Nanobody design against tRNA pseudouridine(13) synthase TruD

Target, TruD from Gammaproteobacteria (possibly a single domain): KAKPEHFKVVEELGYDFSGSGEQVMIRIRKTGENTSFVANELAKACGVKSKDVSWAGLKDRHAVTEHWLSVHMPQGKFPNLSLFLAQYPSIEVLAMQRHNKKLRPGDLRGNRFEVVLSEVTDVDDVLRRLAVVAQQGVPNY

Starting nanobody, numbered sequentially along the chain: QVQLVESGGALVQPGGSLRLSCAASGFTVSSYFIRWYRQAPGKEREWVAGMTQDGSFISYEDSVKGRFTISRDDARNTVYLQMNSLKPEDTAVYYCNVWILRLYWGQGTQVTVSS

The predicted pose of the binder on its target:
């Protein structure tokens, strides 16, 4: 009924990255994809093991989600993601930055939610979903 | 204050060339992953090209590969998109963007490819 593009989850970490270090922080936007699946495929694309890819929180695969993954890559160059992105058109890379610490569960300040209202047939349900989503955005400093 | 200003858009004939500029202020272009997007009338904004800080990863959307080249001038704090062999389907408003705690977009520059 509702399409993933009608509900967007935007992770906010609440801090900037150091610009250096062994972690490559990759900001992705994905539609209809499971976070651990994307992380495993990203590990393959970067030539690292799945354990070398981390995230701060899981995101609902039934939404458009924007969030960070950290990839342990001490080599100093950014990964070439051309084939990965060609293989997964539902995934977009928004940013890549170096950082000195990997992501750990709970490392986010919270989530921001955006709803695209198109052909809405139940306004009350949309409002209830927005209220639930707003409760999930607890700051994490 | 982070700001991006695109320029260089024009009306050109098919087969022509243009170079777009994305002048940045409030941050250093060599410290961030910079991307070009475009939006044709009635369509969603689509990714065109991207360039990492060290230039080790440069990527292009399939329909522009071999025709467009992203580059950077650190002394001018400006990112470029060289567009060759332009086609009518390249008609769009072109934007650059950067992520610094959130996405920042320029206002865009109009490219029109028409006979």
């Amino acid at each position: 009924k509702a399409k993933p593009e009608h509900f967007k989850v935007v992770e906010e970490l609440g801090y900037d990255f150091s610009g250096s270090g062994e972690q490559v922080m990759i900001r992705i936007r994905k539609t209809g994809e499971n976070t651990s699946f994307v992380a495993n495929e990203l590990a393959k694309a970067c030539g690292v093991k799945s354990k070398d890819v981390s995230w701060a929180g899981l995101k609902d695969r039934h939404a458009v989600t924007e969030h960070w993954l950290s990839v342990h890559m001490p080599q100093g160059k950014f990964p070439n993601l051309s084939l990965f992105l060609a293989q997964y058109p539902s995934i977009e890379v928004l940013a890549m930055q170096r950082h000195n610490k990997k992501l750990r569960p709970g490392d986010l300040r919270g989530n921001r939610f955006e709803v695209v209202l198109s052909e809405v047939t139940d306004v009350d349900d949309v409002l209830r979903r927005l209220a639930v989503v707003a409760q999930q955005g607890v700051p994490n400093y | 204050q982070v700001q991006l200003v695109e320029s260089g858009g024009a009306l050109v004939q098919p087969g022509g060339s243009l170079r777009l500029s994305c002048a940045a202020s409030g941050f250093t272009v060599s410290s961030y992953f910079i991307r070009w997007y475009r939006q044709a009338p009635g369509k969603e904004r689509e990714w065109v090209a991207g360039m990492t800080q060290d230039g080790s990863f440069i990527s292009y959307e399939d329909s522009v590969k071999g025709r467009f080249t992203i580059s950077r001038d650190d002394a001018r704090n400006t990112v470029y998109l060289q567009m060759n062999s332009l086609k009518p389907e390249d008609t769009a408003v072109y934007y650059c963007n950067v992520w610094i705690l959130r996405l920042y977009w320029g206002q865009g520059t109009q490219v029109t490819v028409s006979s």

All structures and binding outcomes were computed predictions, not measurements.

1. The D54F and S56W variant, taken alone, was predicted to bind far less tightly than the starting design, which remained the reference. In the reference's CDR2, Asp54 lay against target Phe78, while Ser56 touched Lys77 and hydrogen-bonded to the Phe78 backbone. The variant could not be placed reliably on the target. Exchanging small polar side chains for aromatic rings may have crowded this target loop, although neither edit was tested separately.

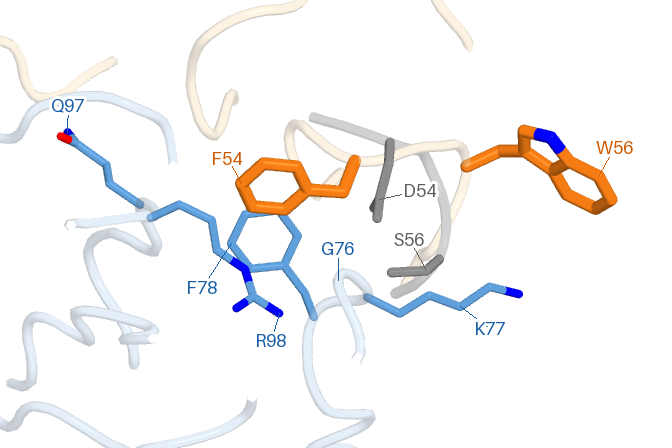
D54F and S56W laid onto the reference pose near target Gly76, Lys77 and Phe78, with old side chains gray, new ones orange and target residues blue. Only one of the repeated predictions is pictured each time, with dashes for its possible hydrogen bonds; the discussion ignores those that don't recur across predictions.

2. With S56D and I100L adopted, the target was expected to be held far more weakly, so the reference stayed. No dependable binding pose emerged. Ile100 in CDR3 had made no consistent contact, whereas Ser56 had bonded to the target's Phe78 backbone. Aspartate might seem a good partner for nearby Lys77, but it cannot donate a hydrogen bond as serine can. That was a possible cause, though an indirect effect of I100L could not be excluded.

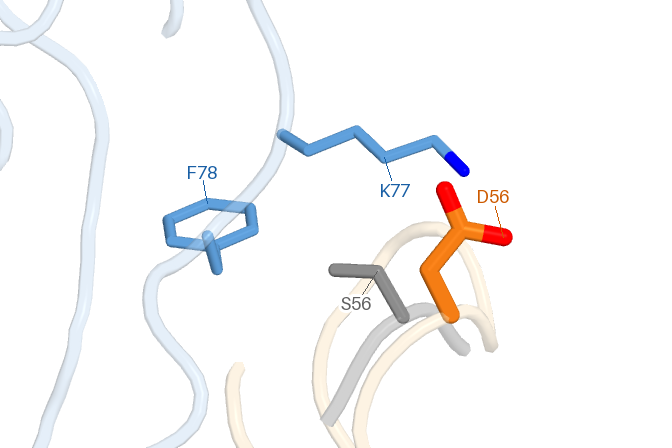
S56D laid onto the reference pose beside target Lys77 and Phe78.

3. In the F33Y and L103E variant, the modelled bond with the target was stronger, and this became the reference. Tyr33 in CDR1 kept phenylalanine's packing along the target strand from Val93 to Met96. In CDR3, Leu103 had only grazed target Arg29, whereas Glu103 formed a salt bridge with it, despite also lying near the like-charged Glu66. Binder Trp99 gained contact with Leu94, while the salt bridge from binder Arg35 to Glu92 and the packing of binder Leu101 on Asp16 were lost. The new charge pair was a plausible source of the gain, but the edits were not separated.

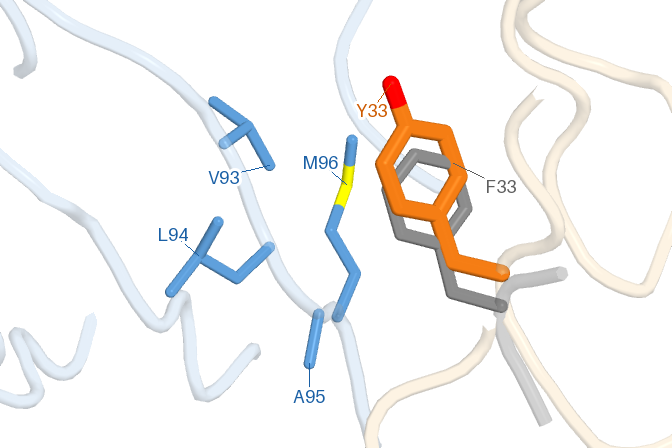
F33Y beside target Val93, Leu94, Ala95 and Met96.

4. R35Y with F57W gave a variant predicted to bind far less tightly than the reference, and it was dropped. Arg35 in CDR1 had rested on target Leu94 and hydrogen-bonded to its backbone, though close to the positive Arg29. Phe57 in CDR2 had lain against Asn80, Leu81, Ser82 and Met96. The variant had no trustworthy pose. Tyrosine may have been unable to reproduce arginine's backbone bond, or tryptophan may have been too large for its site.

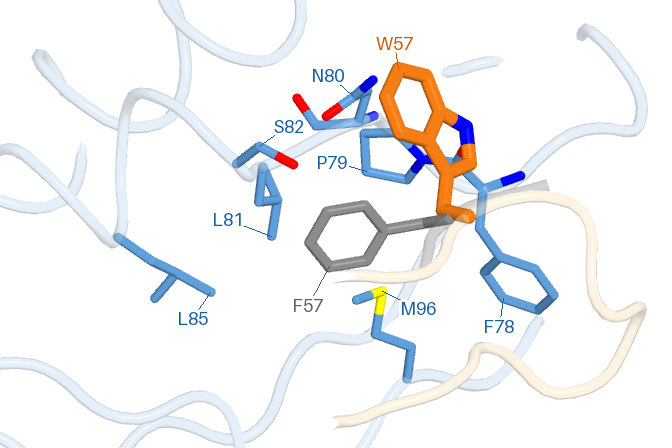
F57W laid onto the reference pose near target Phe78, Asn80, Leu81, Ser82 and Met96.

5. With F57G adopted, the target was expected to be held more tightly, and the edit was carried forward. The ring's packing disappeared, and Gly57 only brushed target Phe78 and Pro79. Its neighbours in the binder gained instead: the Ile58 backbone hydrogen-bonded to Asn80, and Ser59 bonded to the Leu81 backbone and settled against Ser82. Removing the ring apparently let CDR2 lie closer to the target. A side chain with extensive contacts could thus still have been an obstacle to a better fit.

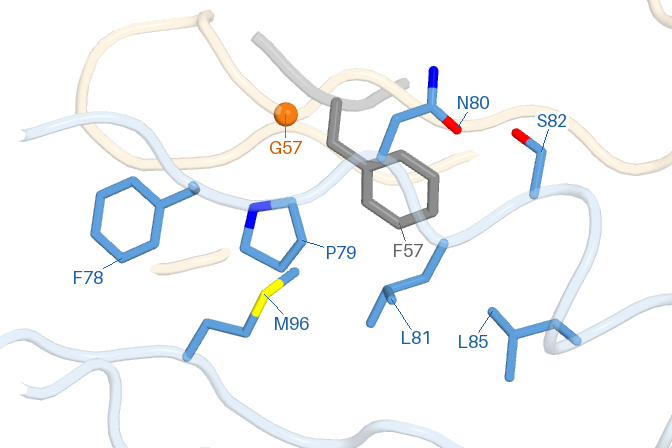
F57G near target Phe78, Pro79, Asn80, Leu81 and Ser82.

6. In the S59V variant, the computed bond with the target was about as strong as in the reference, which was kept. Valine at this CDR2 position gave up serine's hydrogen bond to the target's Leu81 backbone but packed against both Leu81 and Ser82. The backbone bond from binder Tyr60 to Ser82 also disappeared. Added nonpolar contact may have roughly offset the lost polar bonds.

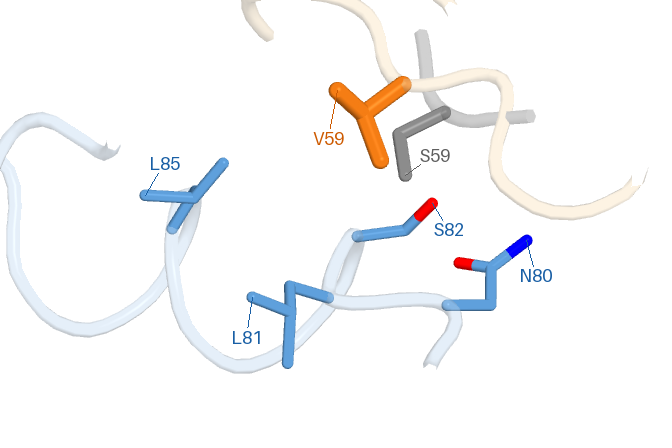
S59V beside target Asn80, Leu81, Ser82 and Leu85.

7. Taken alone, the Y32L and Y33G variant was predicted to bind far less tightly than the reference and was set aside. No reliable complex was obtained. Of these CDR1 residues, Tyr32 had scarcely reached target Gln97, while Tyr33 had covered Val93 through Met96. Glycine left nothing to cover that largely hydrophobic stretch, making Y33G the likelier, though unproven, cause.

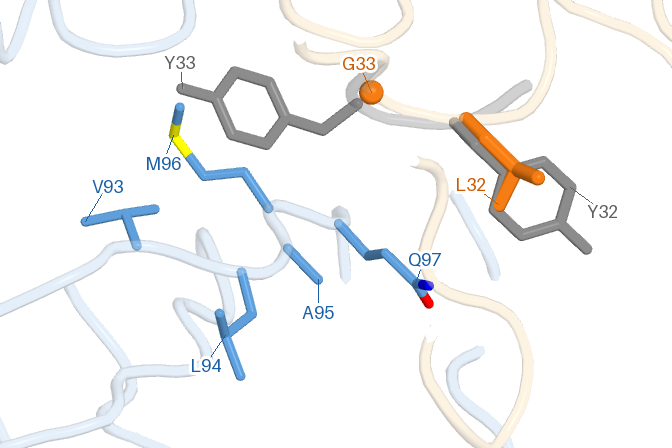
Y32L and Y33G laid onto the reference pose along target Val93 to Gln97.

8. With S56N and L101Y in place, the modelled hold on the target was tighter, and the variant became the reference. Asn56 preserved serine's contact with target Lys77 and its hydrogen bond to the Phe78 backbone. In CDR3, Leu101 had hardly met target Asp16, whereas Tyr101 both packed against it and hydrogen-bonded to it. Binder Asp54 gained a bond to the Phe78 backbone, and Ser59 lost its bond to Leu81. Tyrosine's reach and hydroxyl seemed well suited to an acidic loop residue, but the gain could have come from either edit.

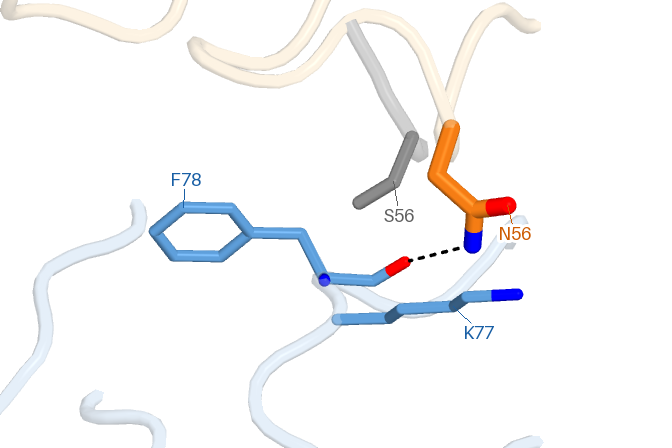
S56N beside target Lys77 and Phe78.

9. In the D54N and Y101L variant, the predicted bond was far weaker than in the reference, and neither edit was kept. Asp54 had packed and hydrogen-bonded at target Phe78, and Tyr101 had done the same at Asp16. The variant found no convincing pose. Since earlier designs had docked with Leu101, suspicion fell on the loss of aspartate at position 54, or on the combination. The contacts did not explain so large a response.

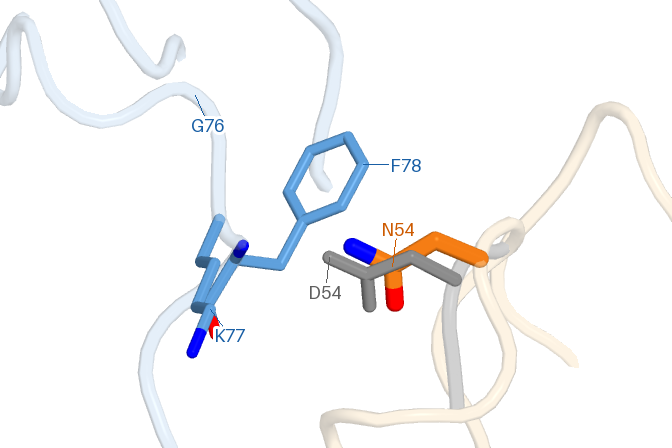
D54N laid onto the reference pose near target Gly76, Lys77 and Phe78.

10. S31Q with Y32H gave a variant expected to bind about as tightly as the reference, which stayed unchanged. Ser31 and Tyr32 in CDR1 had only skimmed target Gln97, and neither replacement made a lasting contact. These positions appeared to lie at the rim of the interface, with little to lose.

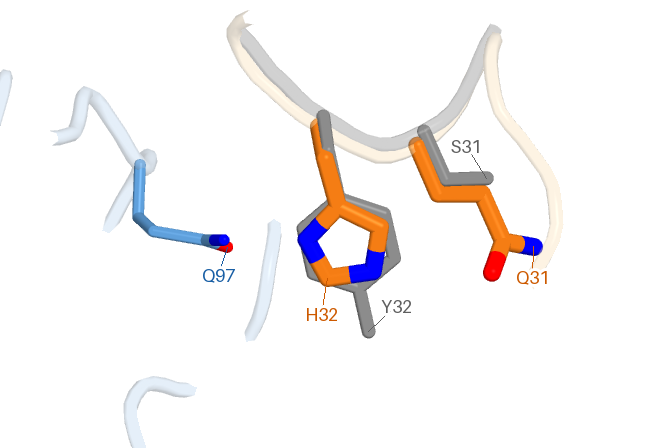
S31Q and Y32H near target Gln97.

11. With R35L adopted, the target was predicted to be held far more weakly, so Arg35 was retained. The variant could not be docked with confidence. Leucine might have offered nonpolar contact with target Leu94, but it is shorter than arginine and its side chain cannot hydrogen-bond to that residue's backbone. This single edit suggested that arginine's reach and polar tip mattered, consistent with the earlier variant containing R35Y.

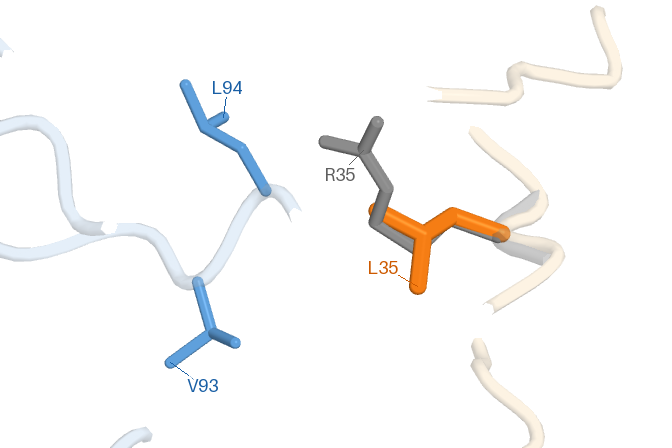
R35L laid onto the reference pose beside target Val93 and Leu94.

12. In the Y33W variant, the computed bond with the target was far weaker than in the reference, and the edit was dropped. Trp33 still lay along target Val93 through Met96, but binder Tyr101 lost its hydrogen bond to Asp16. The larger ring may have shifted the binder, although the contacts alone did not account for the size of the loss.

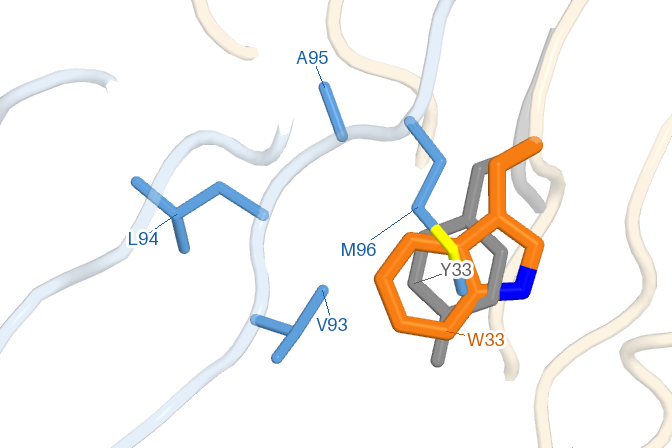
Y33W beside target Val93, Leu94, Ala95 and Met96.

13. Taken alone, the Y33N variant was predicted to bind far less tightly than the reference, and Tyr33 stayed. No credible pose remained. Small, polar asparagine was probably a poor substitute for a flat ring against target Val93 through Met96. Together with Y33W, this suggested a site selective for both size and chemistry.

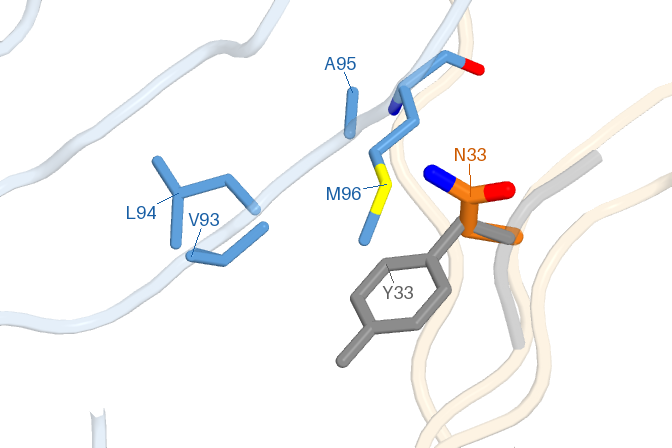
Y33N laid onto the reference pose along target Val93 to Met96.

14. With I58H and W99V in place, the expected hold on the target was far weaker, and the reference was kept. His58 in CDR2 preserved the bond to target Asn80, which ran through the binder's backbone. Trp99 in CDR3 had spanned target Arg27, Trp68, Leu94 and Ala95 and hydrogen-bonded to Glu66, but Val99 reached only Leu94 and Ala95. Binder Tyr101 also lost its bond to Asp16, while Tyr32 gained packing on Gln97. Losing the broad indole and its hydrogen-bond donor was the likelier cause, though W99V was not isolated.

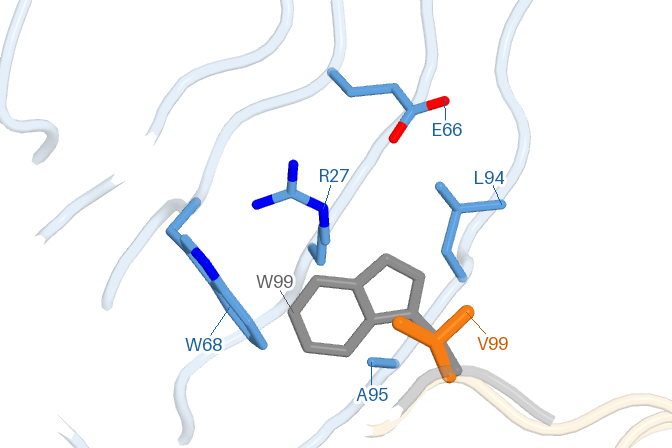
W99V near target Arg27, Glu66, Trp68, Leu94 and Ala95.

15. In the Y33L and N56L variant, the modelled bond was far weaker than in the reference, so both edits were discarded. Leu33 kept contact with target Val93 through Ala95 but no longer reached Met96. Leu56 lost asparagine's contacts with Lys77 and Phe78, and binder Asp54 lost its bond to the Phe78 backbone. Both reduced coverage of the strand and missing hydrogen bonds to the loop probably contributed.

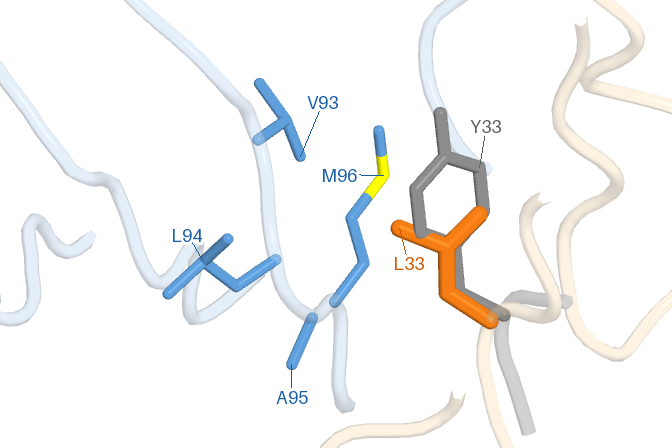
Y33L beside target Val93, Leu94, Ala95 and Met96.

16. The I58L and Y101W variant was predicted to bind less tightly than the reference and was not carried forward. Leu58 kept the backbone bond to target Asn80. Trp101 made only glancing contact with Asp16, without tyrosine's hydrogen bond, and binder Asn56 lost its contacts with Lys77 and Phe78. The indole seemed a poor replacement for the phenol, but I58L might also have disturbed CDR2.

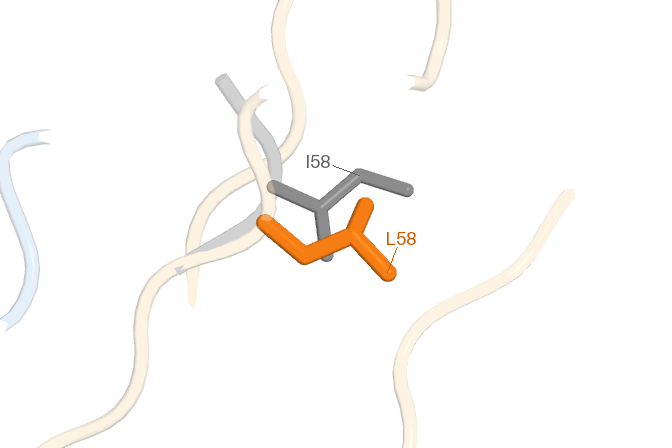
Close-up of I58L, with no target residue near enough to be drawn.

The best design was the variant from paragraph 8, carrying F33Y, S56N, F57G, L101Y and L103E. It had a confidently modelled interface and was predicted to bind far more tightly than the start.

Final sequence: QVQLVESGGALVQPGGSLRLSCAASGFTVSSYYIRWYRQAPGKEREWVAGMTQDGNGISYEDSVKGRFTISRDDARNTVYLQMNSLKPEDTAVYYCNVWIYREYWGQGTQVTVSS

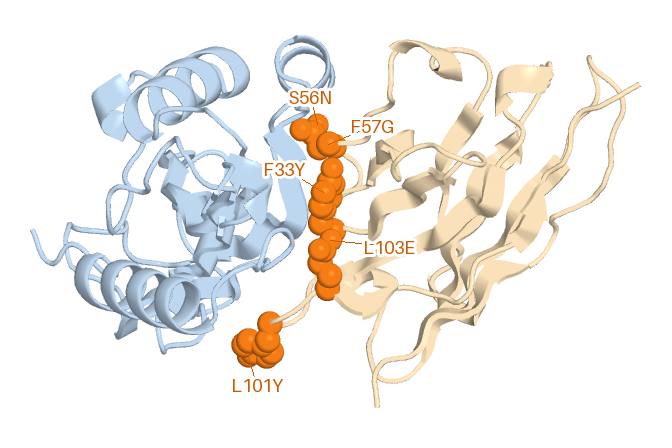
The whole final complex, with the target pale blue, the binder pale orange and side chains that differ from the start as orange spheres.

Against this target, the predictions favored a binder that covered the strand from Val93 to Met96. That called for a single aromatic ring at binder position 33, with tyrosine in the best design, and Arg35 reaching the Leu94 backbone. Trp99 extended the coverage to target Arg27, Glu66 and Trp68. Along the target's Lys77 to Ser82 segment, they favored small polar residues, Asp54 and Asn56, and a glycine at 57 that appeared to let the backbone approach. Tyr101 facing Asp16 and Glu103 facing Arg29 completed the best design, although each arrived with a partner edit.

Unedited binder residues supported this arrangement: Thr52 and Gln53 at Phe78 and Met96, and the framework's Tyr37 at Glu92, Trp47 at Leu85 and Tyr60 at Ser82. Positions 31, 32 and 59 tolerated some change without predicted benefit. The predictions most clearly disfavored tryptophan or asparagine at 33, leucine at 35 and keeping phenylalanine at 57. Paired edits also argued against replacing Asp54, putting hydrophobic or acidic residues at 56, shrinking Trp99 or giving up Tyr101.